# Mutating an antibody against a Stenotrophomonas head-tail connector protein

The target is the head-tail connector protein from Stenotrophomonas: MSIPTMMQAKSYLRLIDGDLDAVVILAISAAQAEMDAFIGGDTAALRWPADEDVPGDVTGAALLLLKLHFEESDPERAEQWRAIAQRLLFPYRVASGVKEA

The starting antibody Fv, numbered sequentially along each chain, is: VH: DVQLQESGPSLVKPSQTLSLTCSVTGDSISSDFWSWIRKFPGNRLEYMGYVYYKGTTVYNPSLKSRISITRDTSKNQYYLDLNSVTTEDTATYYCANDMRGYWGQGTLVTVSA VL: DIVLTQSPATLSVTPGNSVSLSCRASQSVGRRLHWYQQKSHESPRLLIKFISQSDSGIPSRFSGSGSGTDFTLSINSVETEDFGMYFCQQLGATSSTFGGGTKLEIK

The two are predicted to dock like this:
């Protein structure tokens, strides 16, 4: 299962039909890759294999990253959303407190 | 042995800009979250905002029109500017890396005519 | 805004006894909750990070627990050096909020 799930992603983006499903799938994949690169160690899907086990702040961060990859945003706003997502993910980083350049 | 130290004026007149410097040793400010937090008389704490790597800033919405946080990575310093201050801005100002729990000693800034 | 409500506001205790301090969030904060001690004229001292992780050098008598919206700082066998203010912080994505504090004082 993906984080976010297809259902969560479409609900967050307020999409009712399937016209943009292919774009959403690609945005989910990009959001997952970015999240997994930030947290390090095992991927989020391996850490939380069941949807009900995913912490709410992980889902929230994944949805922000999804929106970032689904929509075209100006670079400054995109970096703010990324900072917000990474602050949510910080407790889950391998060896909490490791810095990224 | 990360240390943060605030510096700047202790008295600022209403309508002026409050400007503070945080000097950081033992760690680089080029990455991670570097914050400003203030404590009002009566012990209420308010988070003001942070600067993140690449200089990205995120501010408390209640201050967004008046606050600016900037940094100089070559000096390992980051800064607070709070515009158009009033007596309600009197507080002890802390710089902090709150995700890691590093706080400066705090500096009292009084806003008075 | 996430509101953190700490109770009790003041807790009187005889040294040697154990106490529990409460922090309740108005909505879930995940694991993003810290506990601090602050004595008069000092900067906040991090005790417990991310609900339950003791910071380096913190005595083992301090522990944190909880999840979701309800969090507890426990102090086993309170010592005289433990008196002071205790507060919780939720580390929000765009902003943080702090509890109003619990004053721990000698009975």
């Amino acid at each position: 299962m993906s984080i976010p799930t297809m259902m969560q992603a479409k609900s967050y983006l307020r999409l009712i039909d399937g016209d943009l499903d292919a774009v959403v799938i690609l945005a989910i994949s990009a959001a997952q890759a970015e999240m997994d690169a930030f947290i390090g160690g095992d991927t989020a899907a391996l850490r939380w294999p069941a949807d009900e086990d995913v912490p709410g702040d992980v889902t929230g961060a994944a949805l922000l990253l999804l929106k970032l990859h689904f929509e075209e945003s100006d670079p400054e706003r995109a970096e703010q959303w990324r900072a917000i997502a990474q602050r949510l993910l910080f407790p889950y980083r391998v060896a909490s407190g490791v810095k990224e350049a | 042995d990360v240390q943060l130290q605030e510096s700047g004026p202790s008295l600022v007149k209403p309508s002026q800009t409050l400007s503070l410097t945080c000097s950081v040793t033992g760690d680089s400010i080029s990455s991670d979250f570097w914050s400003w937090i203030r404590k009002f008389p009566g012990n209420r704490l308010e988070y003001m905002g942070y600067v993140y790597y690449k200089g990205t800033t995120v501010y408390n919405p209640s201050l967004k029109s008046r606050i600016s946080i900037t940094r100089d990575t070559s000096k390992n310093q980051y800064y607070l500017d709070l515009n158009s201050v009033t007596t309600e801005d009197t507080a002890t100002y802390y710089c902090a890396n709150d995700m890691r729990g590093y706080w400066g000693q705090g500096t009292l800034v009084t806003v008075s005519a | 805004d996430i509101v953190l409500t700490q109770s009790p506001a003041t807790l009187s205790v005889t040294p040697g006894n154990s106490v529990s301090l409460s922090c309740r969030a108005s909505q879930s904060v995940g694991r993003r909750l810290h506990w601090y001690q602050q004595k008069s004229h000092e900067s906040p001292r991090l005790l417990i990070k991310f609900i339950s992780q003791s910071d380096s050098g913190i005595p083992s008598r301090f522990s944190g627990s909880g999840s979701g919206t309800d969090f507890t700082l426990s102090i086993n066998s309170v010592e005289t050096e433990d008196f002071g203010m205790y507060f919780c912080q939720q580390l929000g994505a765009t902003s943080s909020t702090f509890g109003g504090g619990t004053k721990l004082e000698i009975k």

All structures and binding effects described here come from computational prediction rather than measurement.

Mutant 1. What does Y to T at position 50 of the heavy chain do? Result: the mutant is predicted to bind far worse, and the starting design remains the baseline. Heavy Y50, in CDR-H2, rests against the target's R87. With threonine there, no reliable binding arrangement emerges. A tyrosine ring offers a broad face to an arginine side chain, and threonine is probably too short to replace it.

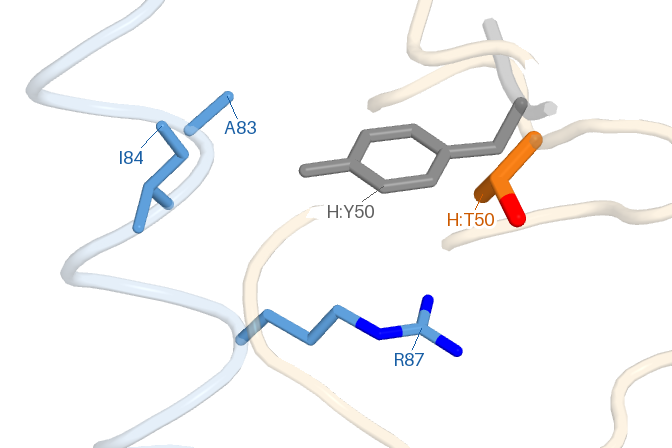
Y to T at heavy position 50, with the old side chain in gray, the new one in orange, and target residues A83, I84 and R87 in blue. These views use one predicted model apiece and draw its polar contacts as dashes; only those that persist from model to model count as bonds in the text.

Mutant 2. How about T to A at heavy position 57, also in CDR-H2? Result: this mutation is expected to hurt and is dropped. Heavy T57 hydrogen-bonds through its backbone to target Q80, while the alanine version cannot be placed with confidence. Alanine has the same backbone groups, so that bond alone does not explain the result. The threonine may help hold the local shape.

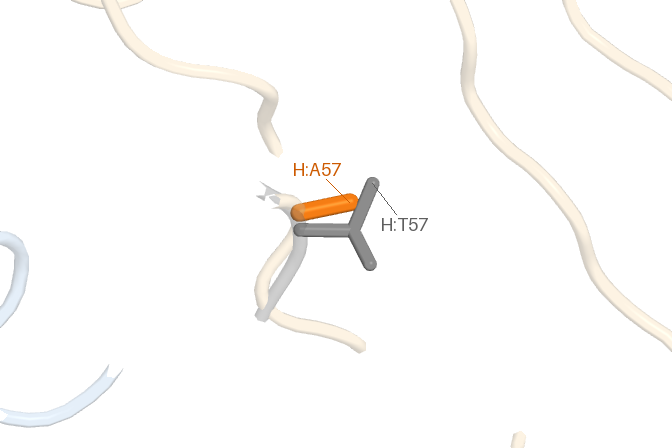
T to A at heavy position 57, with no target residue near enough to be drawn.

Mutant 3. What happens with G to Y at position 30 of the light chain? Result: this is expected to be a stronger binder, and it becomes the baseline. The glycine, in CDR-L1, only grazes target D57. Tyrosine lies against both G56 and D57 of the target, so the gain plausibly comes from covering surface that a residue without a side chain leaves open.

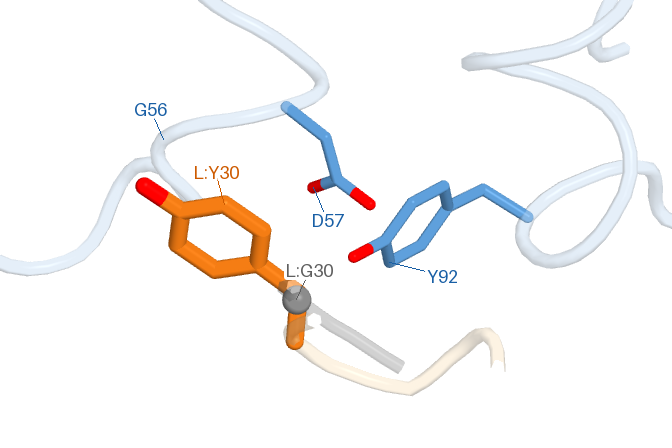
G to Y at light position 30, beside target G56, D57 and Y92.

Mutant 4. Does V to F at heavy position 58 make a difference? Result: it is predicted to bind better, and heavy F58 joins light Y30 in the baseline. Valine at this CDR-H2 site touches target I84, whereas phenylalanine spans both I84 and Q80. Elsewhere, heavy F33 picks up target A83 and Q86, and heavy K54 settles against target E79. Hydrogen bonds from heavy T57 to target Q80 and from light S96 to target R87 disappear, but the broader packing seems to outweigh them.

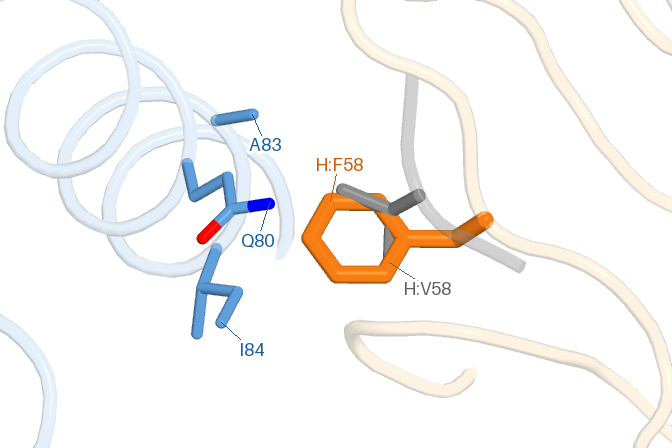
V to F at heavy position 58, beside target Q80, A83 and I84.

Mutant 5. What about Y to M at light position 30? Result: the mutant is expected to be a weaker binder, so tyrosine stays. Methionine keeps the contact with target D57 but trades G56 for P55, and the backbone of light A93 gains a hydrogen bond to target R87. A flexible chain may simply cover this patch less well than a flat, rigid ring.

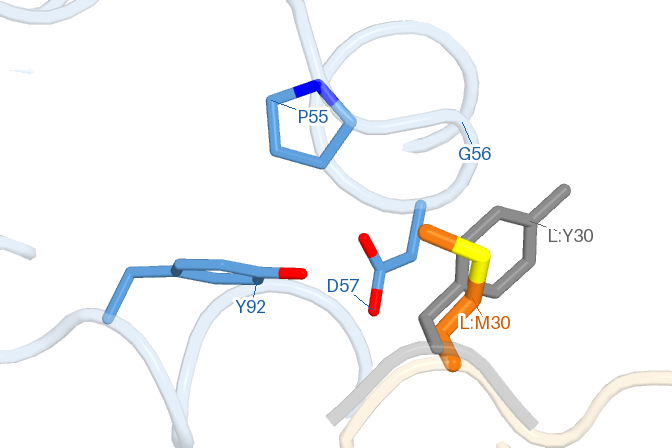
Y to M at light position 30, with target P55, G56, D57 and Y92.

Mutant 6. How does M to F at heavy position 99, in CDR-H3, fare? Result: predicted binding is about the same, and the baseline keeps methionine. Both side chains sit against target R87 and F90. Around them, R87 gains a hydrogen bond to the backbone of light A93 and loses its salt bridge with heavy D98, changes that may roughly cancel.

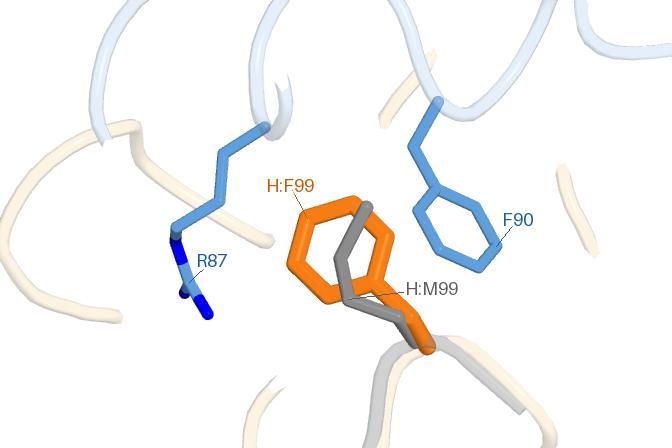
M to F at heavy position 99, next to target R87 and F90.

Mutant 7. What comes of T to Y at light position 94, in CDR-L3? Result: the mutation is expected to hurt badly and is not kept. Tyrosine touches target I84, as threonine does, but other contacts fall away: heavy F33 with target A83, heavy T56 with target E79, and light F50 with target F90. Losses across both chains suggest that the bulky ring shifts how the whole antibody sits.

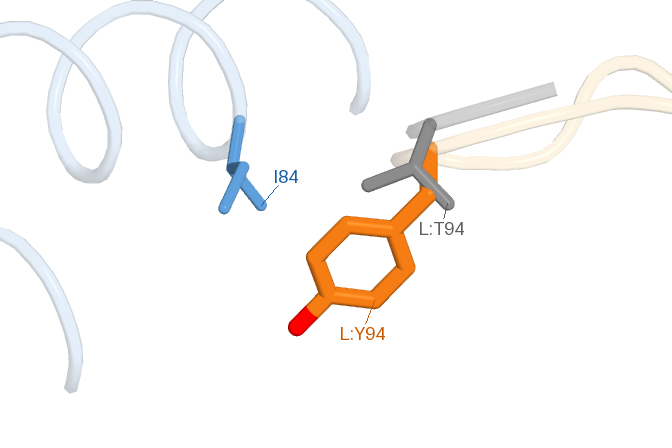
T to Y at light position 94, next to target I84.

Mutant 8. Does Q to R at light position 53 change anything? Result: binding is predicted to be essentially unchanged, so glutamine remains. This CDR-L2 residue only brushes target P91, and arginine reaches far enough to hydrogen-bond to that proline's backbone. A polar bond at the edge of an interface competes with water, which may be why it brings no clear benefit.

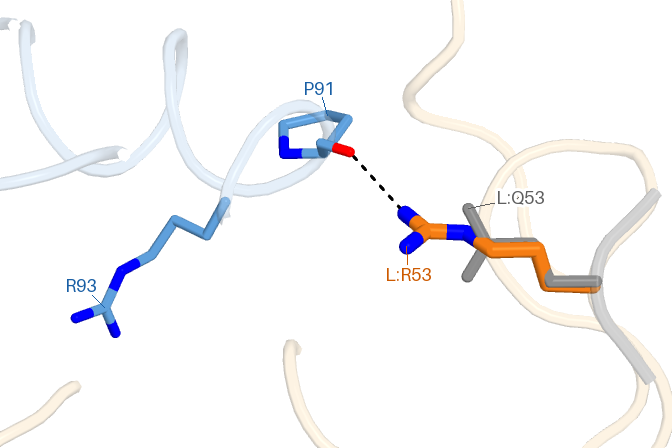
Q to R at light position 53, with target P91 and R93.

Mutant 9. What is the effect of G to P at light position 92? Result: this mutant is expected to be a much weaker binder, and the baseline stands. The backbone of light G92, in CDR-L3, hydrogen-bonds to target R87. The proline version yields no trustworthy model of the complex. Proline lacks an amide hydrogen and sharply restricts backbone angles, so it may prevent the loop from adopting the shape that meets R87.

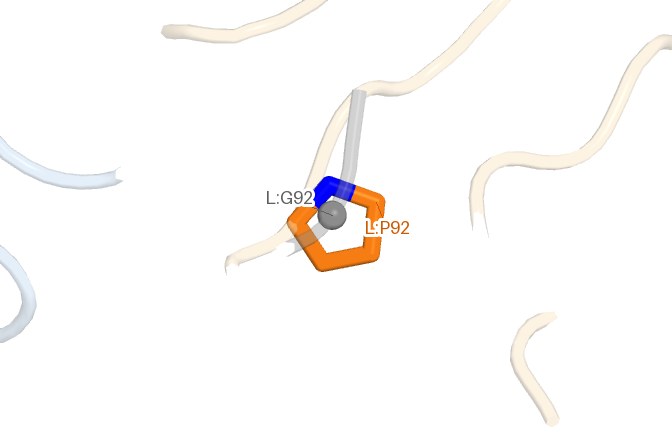
G to P at light position 92, laid onto the earlier design's pose, with no target residue close enough to show.

Mutant 10. And F to I at heavy position 58? Result: it is predicted to bind worse, so phenylalanine is retained. Isoleucine still touches target Q80 and I84, and the hydrogen bonds from heavy T57 to target Q80 and from light S96 to target R87 return. Heavy K54, however, stops packing against target E79. Both valine and isoleucine allow those bonds yet trail phenylalanine, which suggests that the ring's fit matters more.

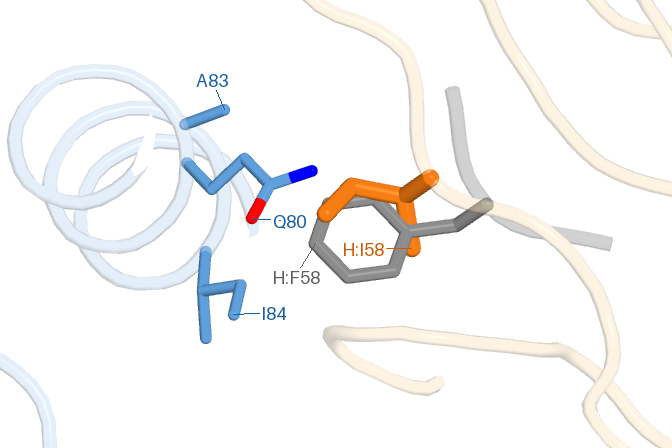
F to I at heavy position 58, with target Q80, A83 and I84.

Mutant 11. What does Y to N at heavy position 52 do? Result: the mutant is predicted to bind far worse and is set aside. Heavy Y52, in CDR-H2, lies along target E79, A83 and Q86 and hydrogen-bonds to Q86. With asparagine, the placement on the target becomes uncertain. Asparagine can form hydrogen bonds too, but it probably lacks the reach and surface to span successive turns of this helix.

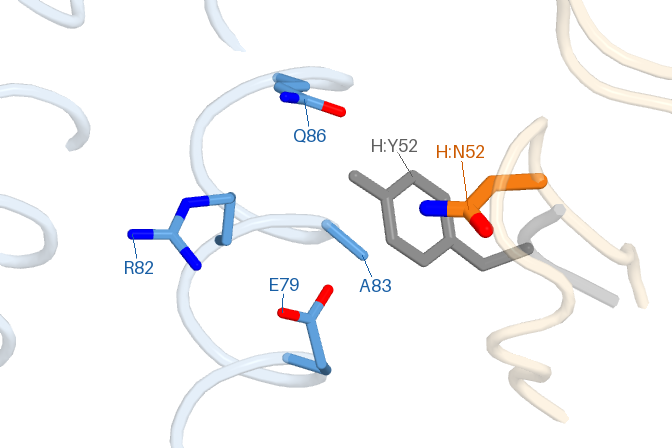
Y to N at heavy position 52, with target E79, R82, A83 and Q86.

Mutant 12. How about A to P at light position 93? Result: this mutation is expected to help, and it enters the baseline alongside light Y30 and heavy F58. Like alanine, proline touches the hydrophobic target residues I84 and L88, and light R31 now also meets target P91. With the same partners at the mutated site, the explanation may be a snugger fit or a CDR-L3 loop stiffened in a useful shape.

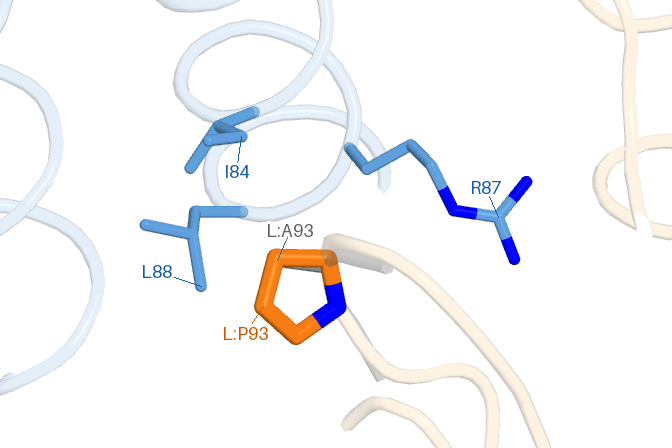
A to P at light position 93, beside target I84, R87 and L88.

Mutant 13. What happens with F to D at light position 50, in CDR-L2? Result: a weaker binder is expected, and phenylalanine stays. The ring lies against target F90 and P91, while aspartate touches only P91. Heavy Y47 gains a hydrogen bond to target R87, but heavy F33 loses target A83 and Q86, and heavy Y52 loses target R82. A small charged group is probably a poor partner for this nonpolar patch.

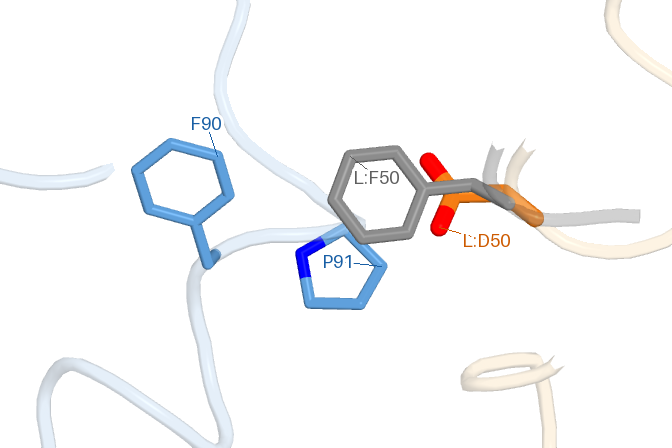
F to D at light position 50, next to target F90 and P91.

Mutant 14. How does Y to K at light position 30 fare? Result: it is predicted to bind worse, leaving the baseline as it is. Lysine touches target D57 but gives up G56, and light R31 loses its contact with target P91. Despite the opposite charges, no salt bridge appears between the lysine and D57. As with methionine, the loss of G56 suggests that covering this surface is what counts.

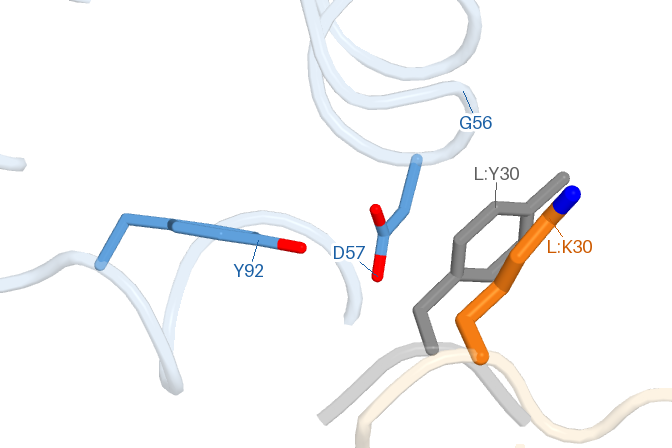
Y to K at light position 30, with target G56, D57 and Y92.

Mutant 15. What about G to N at light position 92? Result: the mutation is expected to hurt a great deal, so glycine is kept. The backbone hydrogen bond to target R87 vanishes, and asparagine finds no consistent partner on the target. Light P93 comes against R87, but light R31 loses target P91 and light R32 loses target L88. Taken with the proline result, this suggests that the loop relies on glycine's small size or backbone freedom.

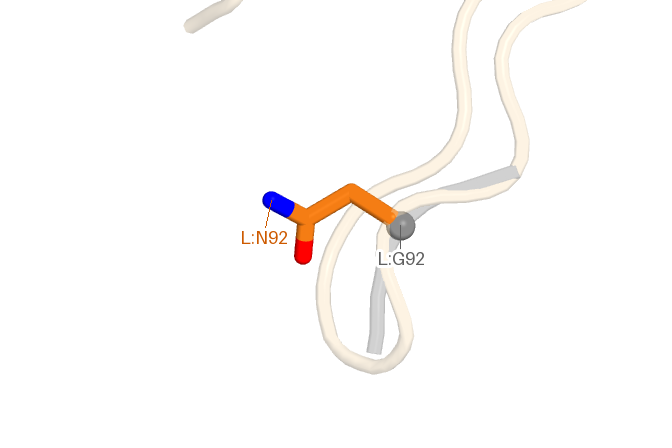
G to N at light position 92, with no target residue within drawing range.

Mutant 16. What is the effect of Y to S at heavy position 52? Result: this is expected to be a weaker binder, and tyrosine remains. In the current baseline, the tyrosine covers target R82, A83 and Q86 and hydrogen-bonds to Q86. Serine scarcely reaches A83, while heavy F33 loses A83 and light R31 loses target P91. The missing ring is again the likely cause, though the contacts do not explain why the penalty is milder than with asparagine.

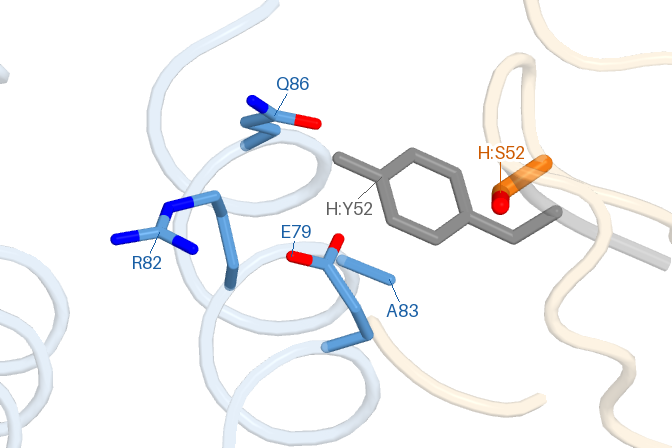
Y to S at heavy position 52, beside target E79, R82, A83 and Q86.

The best design overall is mutant 12, which combines G to Y at light position 30, V to F at heavy position 58 and A to P at light position 93. It is predicted to bind far better than the starting antibody, and its interface is modelled with confidence.

Its sequence is: VH: DVQLQESGPSLVKPSQTLSLTCSVTGDSISSDFWSWIRKFPGNRLEYMGYVYYKGTTFYNPSLKSRISITRDTSKNQYYLDLNSVTTEDTATYYCANDMRGYWGQGTLVTVSA VL: DIVLTQSPATLSVTPGNSVSLSCRASQSVYRRLHWYQQKSHESPRLLIKFISQSDSGIPSRFSGSGSGTDFTLSINSVETEDFGMYFCQQLGPTSSTFGGGTKLEIK

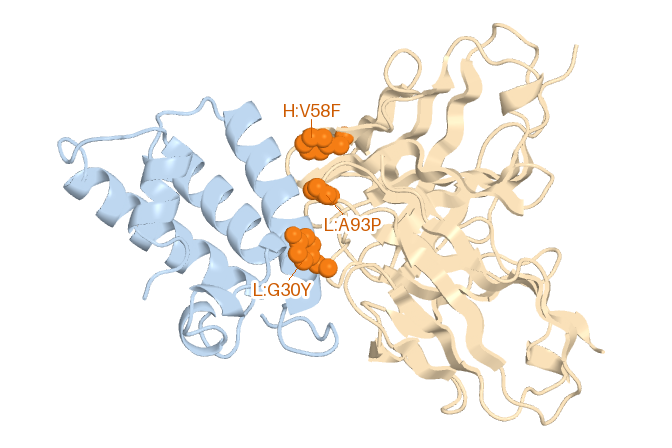
The whole final complex, with the target in pale blue, the antibody in pale orange, and side chains that differ from the start as orange spheres.

For this target, the predictions favor broad packing along the helical stretch from E79 to Y92, much of it by aromatic rings. Heavy Y50 meets target R87, heavy Y52 covers target A83 and Q86, heavy F58 spans target Q80 and I84, and light F50 lies on target F90 and P91. Light Y30 extends the footprint to target G56 and D57. At each of these antibody positions, every nonaromatic alternative tried is predicted to bind worse.

Target R87 is the hub of the modelled interface. Heavy F33, Y50 and M99 surround it, heavy D98 supplies a negative charge, and the backbone of light G92 adds a hydrogen bond. In CDR-L3, the predictions favor compact residues: glycine at 92, proline at 93 against target I84 and L88, and threonine over tyrosine at 94. The salt bridge from light R32 to target D57 is present in both the starting and final designs, though no mutant tests it directly.

The predictions argue against shrinking the contact rings, putting an acid beside target F90, crowding light position 94, replacing light G92 or trimming heavy T57 to alanine. Heavy position 99 tolerates phenylalanine and light position 53 tolerates arginine, with no clear gain. An extra hydrogen bond is a poor guide here, since the favored mutations are those that extend the packing while leaving the rest of it largely in place.